The target was an MIP18 family-like domain-containing protein from bacteria, with the sequence MCLTRETVIERLKEVYDPELGVNVVDLGLIYRMDIKNGHIFIEMTLTTPGCPLHDTIVNGVKAALSSLPSVESVEVDVVWDPPWTPEKISPEGREWLGF

The starting design was an 89-residue helical minibinder, with the sequence SSAAELWFVLELKRTVFMMRMLKDVTPELRREAEELEREVMRRLKERDYADKLPEAMRVVAEANRMMRNGVSALTVVRETRRKLLRIFQ

Modelled complex:
């Protein structure tokens, strides 16, 4: 299987924020994604700074991407600028929230 | 739905999640918290409550303070339910 942006995005949609029940892509938490020679770099945020589930979500992203064929490494950097707002939630994410 | 409604829904879902994780929550209280979330979401779809959202937000903020301060799951769940359902009558 070829390691593409589409493949990475598809796998990231399997990682959920357990408080909201919406995947990290549809919540708009993924700010940047770089793929180079089997090395994946993710820049992401969380909906609330200081969330006790911070490590659960971040480790879920690392684990999900590390399971992909041809992946050599996964680096995840958590940022808070720009601050996340609910306008970043996709139409699909809003549907999952009950809108 | 407005931006204020979306922020409230997010805080409601987070608050109900935390209620379900309380150390002293019973299966009955967990079910009541889940039912509260569903009922509030149902009412929000039926009418526009824009003028009530600041008050509702204060109720969920108080619920979170109660949980941080170790208030019992019984009190947190049932007081929050009573207040929210009154607001969204």
């Amino acid at each position: 299987m070829c390691l593409t942006r589409e493949t990475v995005i598809e796998r990231l949609k399997e990682v959920y924020d357990p408080e909201l029940g919406v995947n990290v892509v549809d919540l708009g938490l993924i700010y940047r994604m770089d793929i180079k020679n089997g090395h994946i770099f993710i820049e992401m945020t969380l909906t609330t700074p200081g969330c006790p589930l911070h490590d659960t979500i971040v480790n879920g992203v690392k684990a999900a991407l590390s399971s992909l064929p041809s992946v050599e490494s996964v680096e995840v950097d958590v940022v808070w600028d720009p601050p996340w707002t609910p306008e970043k939630i996709s139409p699909e994410g809003r549907e999952w929230l009950g809108f | 739905s407005s931006a204020a409604e979306l922020w409230f829904v997010l805080e409601l879902k987070r608050t109900v999640f935390m209620m379900r994780m309380l150390k002293d929550v019973t299966p009955e209280l967990r079910r009541e918290a889940e039912e509260l979330e569903r009922e509030v979401m149902r009412r929000l779809k039926e009418r526009d409550y824009a003028d009530k959202l600041p008050e509702a937000m204060r109720v969920v903020a108080e619920a979170n303070r109660m949980m941080r301060n170790g208030v019992s799951a019984l009190t947190v769940v049932r007081e929050t339910r009573r207040k929210l359902l009154r607001i969204f009558q």

The site on the target combined a largely nonpolar surface, formed by Leu20, Trp84, Pro86, Ile89, Leu97 and Phe99, with an acidic loop carrying Asp17, Pro18 and Glu19. The binder laid its first helix across both, while its second helix reached the target's Gly98. All structures and effects on binding described here were predicted by computation, not measured. Each design was made from, and compared with, the best so far, called the template.

The first design combined W7S and M18R in the binder's first helix. Trp7 had rested on the target's Thr85 and Pro86, whereas Met18 had only grazed its Glu19. The pair ranked better and became the template. Ser7 kept just a faint contact with Pro86, but Arg18 formed a salt bridge with Glu19. The new charge pair was a plausible source of the gain, although this design did not separate the two mutations.

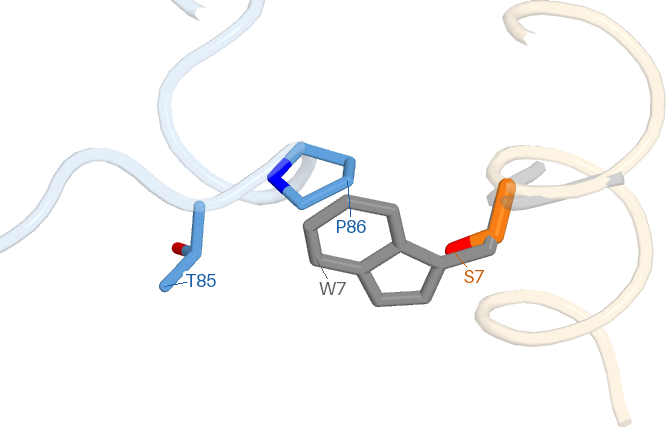
W7S beside the target's Thr85 and Pro86, with the old side chain in gray, the new one in orange and target residues in blue. In every panel, a dashed line is a polar contact in that particular model; only those that persist from model to model count as bonds in the text.

L6M altered a first-helix leucine that lay against the target's Pro86, Ile89 and Phe99. The mutation was predicted to be helpful and was carried forward. Met6 touched Pro86, Arg94 and Phe99 of the target, and farther along the helix the binder's Arg14 gained a salt bridge to the target's Asp17. The flexible, unbranched methionine may have let the helix settle closer to the acidic loop.

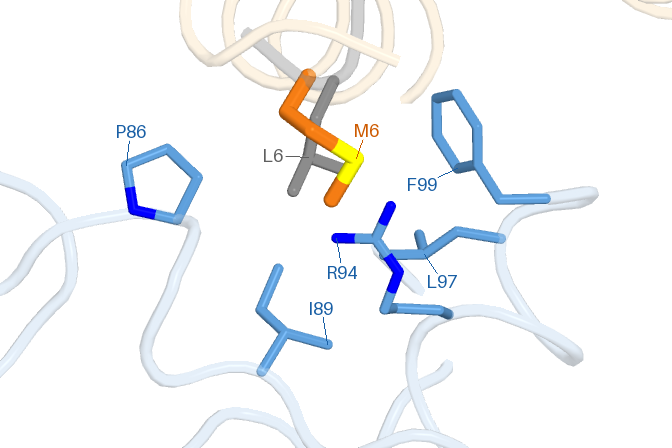
L6M among the target's Pro86, Ile89, Arg94, Leu97 and Phe99.

L10P and F17W were made together in the same helix. Leu10 had nestled among the target's Leu20, Trp84, Ile89 and Leu97, and Phe17 had covered its Pro18 and Glu19. This design ranked far worse. It could not be placed reliably on the target, so its contacts were unknown. Proline lacks the backbone hydrogen-bond donor that a helix uses and may have distorted this one, but the bulkier tryptophan could also have contributed.

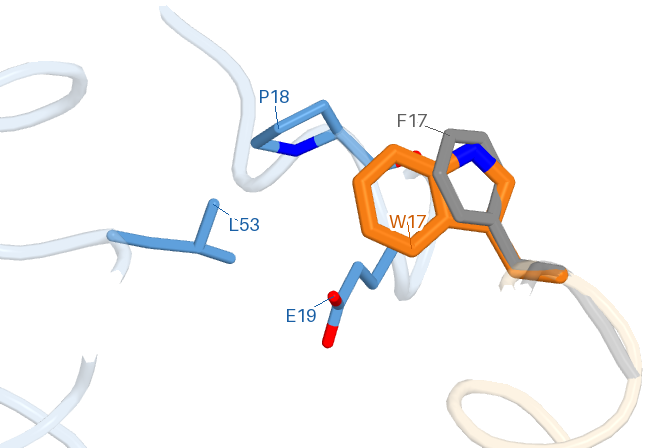
F17W, with the variant laid onto the template's pose, near the target's Pro18, Glu19 and Leu53.

A3S added a hydroxyl near the start of the first helix, where Ala3 had brushed the target's Pro86. It was predicted to be harmful. Ser3 made no lasting contact, and the binder's Arg14 lost its bridge to the target's Asp17. Serine's weaker preference for helices may have mattered, since the local contact was too slight to explain much.

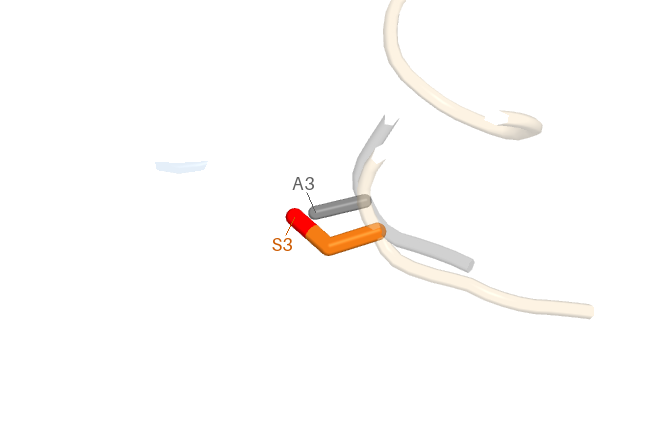
A3S on the binder, with no target residue close enough to be drawn.

Another design paired R14E with M41Q. Arg14 had formed salt bridges with the target's Asp17 and Glu19, hydrogen-bonded to its Thr47 and leaned on its Leu20; Met41, in the second helix, had touched the target's Gly98. The combination ranked worse. Glu14 put a negative charge beside Glu19, while Gln41 made hydrogen bonds to the target backbone at Leu97 and Gly98. The loss of arginine's interactions probably outweighed anything those bonds offered, though neither mutation was tested alone.

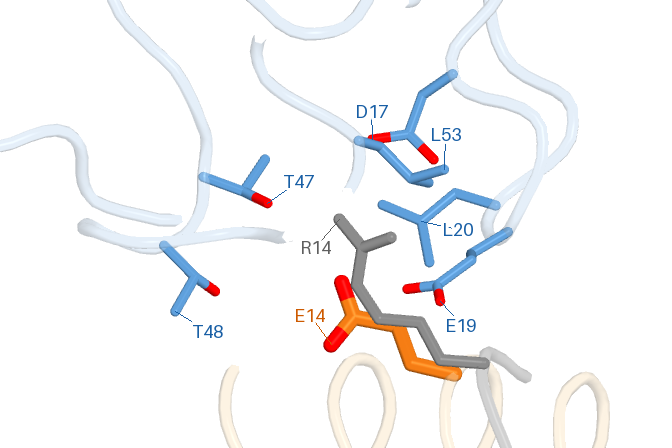
R14E with the target's Asp17, Glu19, Leu20, Thr47, Thr48 and Leu53.

F17L replaced the binder's aromatic ring over the target's Pro18 and Glu19 with a smaller, branched side chain. The change was predicted to be very harmful, and no dependable bound arrangement emerged. Aromatic faces stack well against proline rings, so a flat shape may have been needed here as well as nonpolar character.

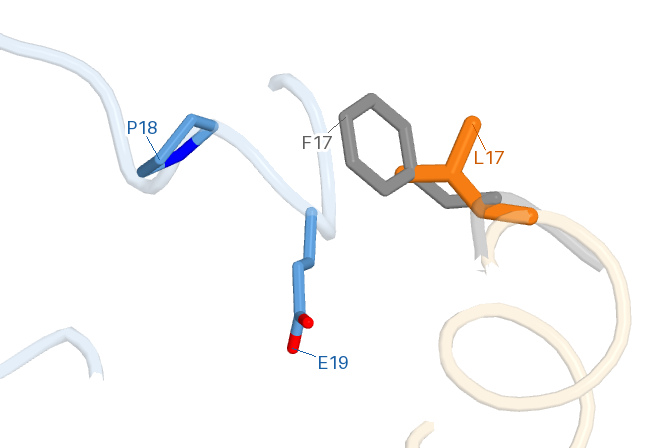
F17L next to the target's Pro18 and Glu19.

F88L lay in the binder's fourth helix, where Phe88 had no persistent contact with the target. The design ranked worse than the template. Leu88 also stayed clear of the interface, yet the binder's Lys13 lost its hydrogen bond to the target backbone at Leu97, and Arg14 its bridge to the target's Asp17. No direct contact explained the result; altered packing within the binder was one possibility.

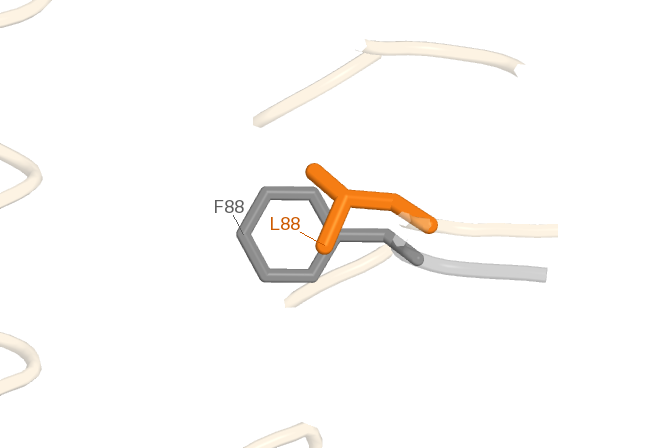
F88L on the binder, too far from the target for any of its residues to be drawn.

F17V and R18K changed neighbors facing the acidic loop, where Phe17 had lain on the target's Pro18 and Glu19 and Arg18 had paired with that same glutamate. Together they ranked far worse. Both Val17 and Lys18 scarcely reached Glu19, so keeping a positive charge did not preserve the salt bridge in this design. The shorter side chains probably lacked the necessary reach, but their shares of the loss could not be told apart.

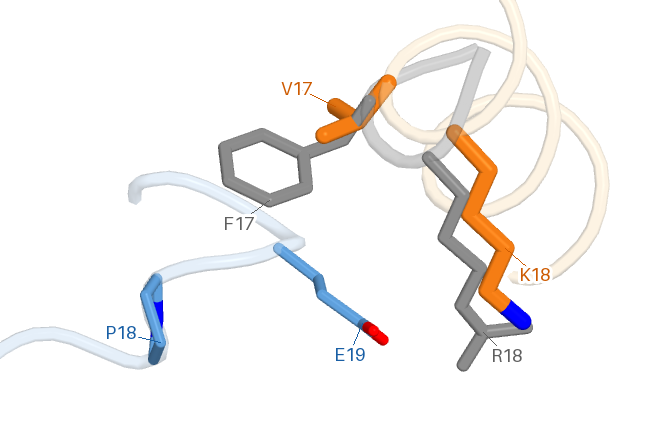
F17V and R18K opposite the target's Pro18 and Glu19.

R14M put a long, neutral side chain in place of the binder arginine that engaged the target's Asp17, Glu19, Leu20 and Thr47. It was predicted to be strongly harmful. Met14 still lay against Glu19 and Leu20, but the salt bridges and hydrogen bond were gone, suggesting that much of arginine's value came from its charged tip.

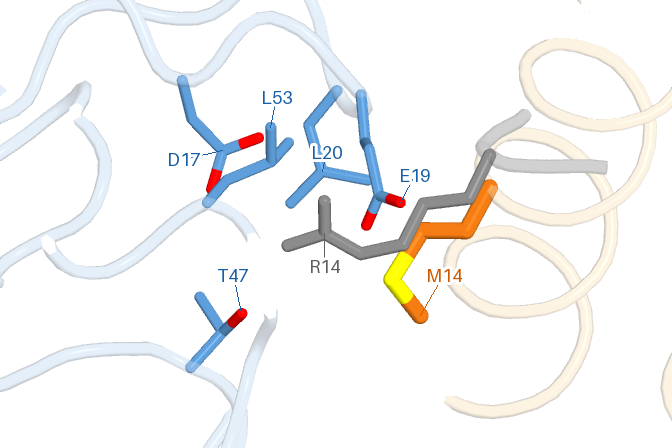
R14M with the target's Asp17, Glu19, Leu20, Thr47 and Leu53.

S7W returned tryptophan to binder position 7, where serine had only skimmed the target's Pro86. The design ranked better and became the template. Trp7 spread over the target's Trp84 and Pro86, and the binder's Leu10 regained contact with that proline. The broad indole ring presumably buried surface that serine had left open. In hindsight, this suggested that the first design had gained through M18R and in spite of W7S.

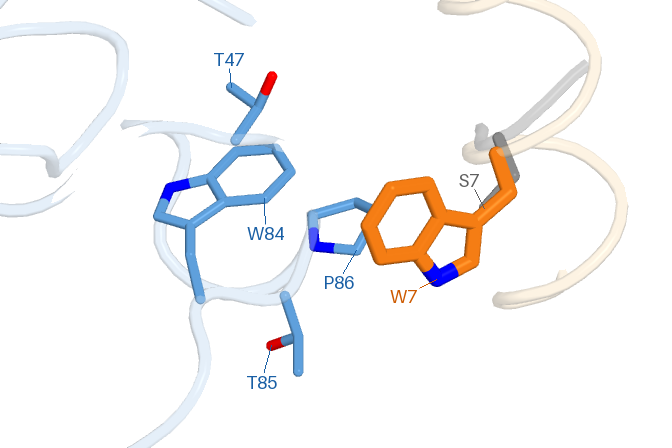
S7W near the target's Thr47, Trp84, Thr85 and Pro86.

L10V shortened the binder residue at the center of the nonpolar surface, which by then touched the target's Leu20, Trp84, Pro86, Ile89, Leu97 and Phe99. The result ranked far worse. Val10 held on to Leu20, Trp84 and Pro86 but fell short of the rest. Valine probably left the hollow underfilled, and its branching next to the backbone is also less suited to a helix.

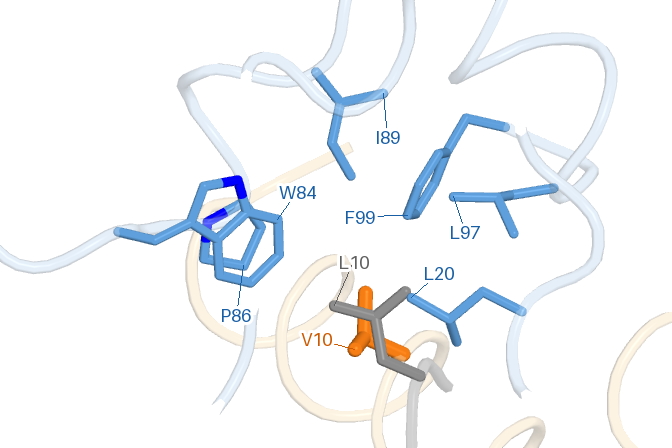
L10V amid the target's Leu20, Trp84, Pro86, Ile89, Leu97 and Phe99.

With R14V, a short, branched residue replaced the binder's link to the target's Asp17, Glu19, Leu20 and Thr47. This mutation was predicted to be very harmful. Val14 retained only the packing against Glu19 and Leu20, as methionine had, which again pointed to the missing polar interactions.

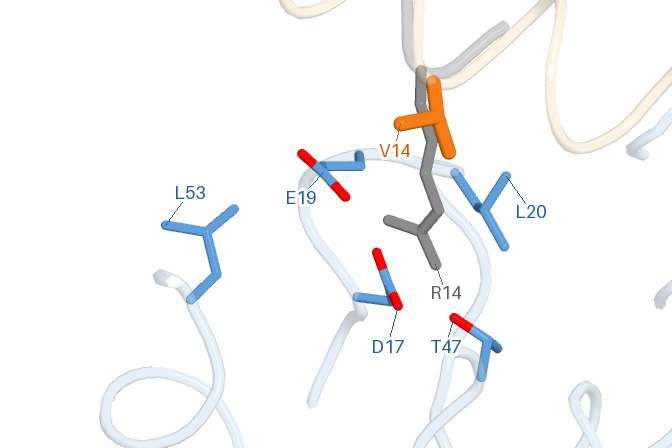
R14V beside the target's Asp17, Glu19, Leu20, Thr47 and Leu53.

M6I exchanged one nonpolar residue for another where the binder's Met6 met the target's Pro86 and Phe99. It was predicted to be harmless, ranking about the same, and the template kept methionine. Ile6 touched the same partners. Since isoleucine is branched too, branching alone could not account for methionine's earlier advantage over leucine; finer differences of fit seemed more likely.

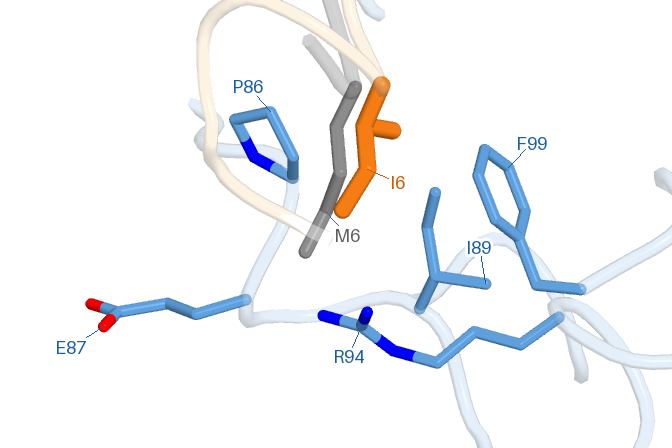
M6I among the target's Pro86, Glu87, Ile89, Arg94 and Phe99.

R14L introduced a helix-favoring, nonpolar residue where the binder's arginine had bridged the target's Asp17 and Glu19 and bonded to its Thr47. The design ranked far worse. Leu14 rested on the target's Glu19 and Leu20 without making polar bonds, so neither nonpolar bulk nor helix preference appeared to substitute for the charge.

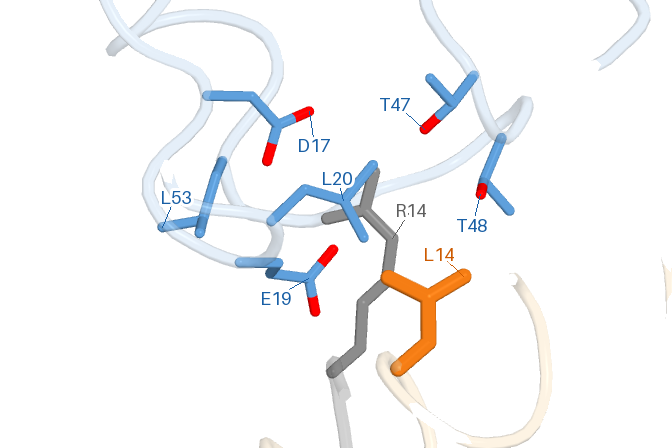
R14L with the target's Asp17, Glu19, Leu20, Thr47, Thr48 and Leu53.

M6F and R14A acted on both parts of the site, as Met6 had contacted the target's Pro86 and Phe99, and Arg14 its acidic loop and Thr47. The pair was predicted to be severely harmful, and the binder's position on the target became uncertain. Removing arginine could have sufficed, judging by the other mutations there, and the effect of Phe6 remained unresolved.

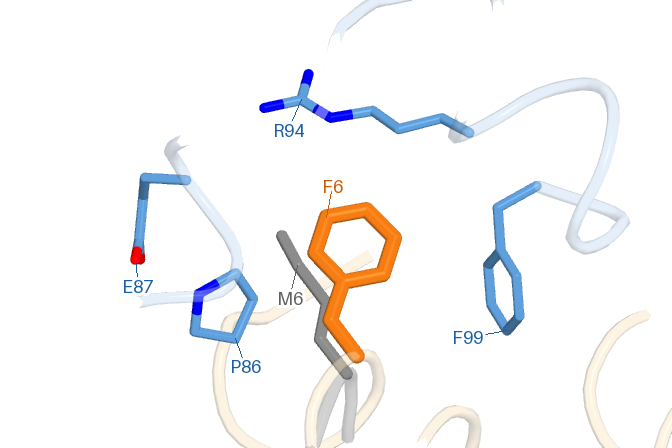
M6F near the target's Pro86, Glu87, Arg94 and Phe99.

S1F placed a ring at the binder's amino terminus, where Ser1 had made glancing contact with the target's Phe99. The design ranked level with the template and was not adopted. Phe1 did settle against Phe99, but contact from a presumably mobile chain end may have been worth little.

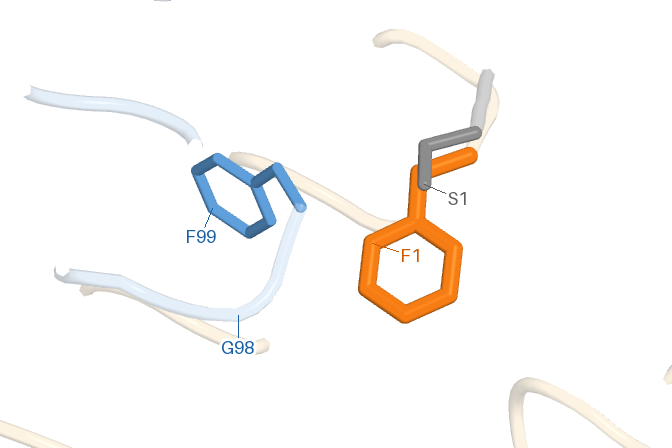
S1F beside the target's Gly98 and Phe99.

The best design overall was the template left by S7W, which differed from the start only by L6M and M18R. It ranked far better than the starting design, and its interface was predicted with confidence. Its sequence was SSAAEMWFVLELKRTVFRMRMLKDVTPELRREAEELEREVMRRLKERDYADKLPEAMRVVAEANRMMRNGVSALTVVRETRRKLLRIFQ

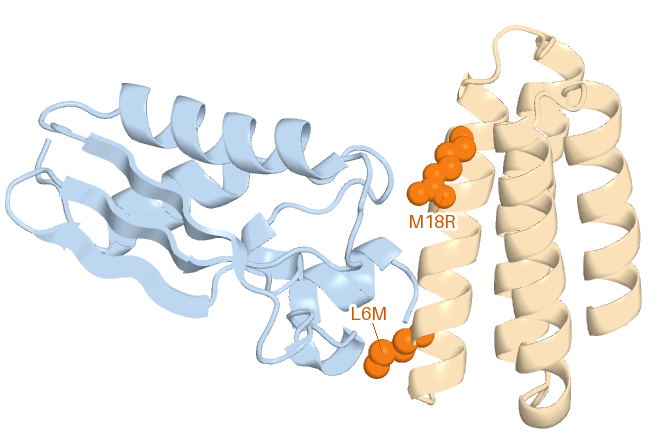
The whole final complex, with the target in pale blue, the binder in pale orange and the side chains that differ from the start, Met6 and Arg18, as orange spheres.

The predictions favored a first helix that matched both characters of the site. Against the nonpolar surface, they preferred leucine at binder position 10, tryptophan at 7, and methionine or isoleucine at 6. Against the acidic loop, they preferred arginine at 14 to engage the target's Asp17, Glu19 and Thr47, phenylalanine at 17 to cover its Pro18, and probably arginine at 18 to pair with its Glu19. The binder's Val9, Lys13 and Met41 completed the interface along the target's Leu97 to Phe99, though none was varied alone.

The changes to avoid, by the same predictions, were neutral or acidic residues at binder position 14, smaller aliphatic residues at 17, and valine or probably proline at 10. Ala3 and Phe88 of the binder were also better retained, even though they made little or no contact with the target.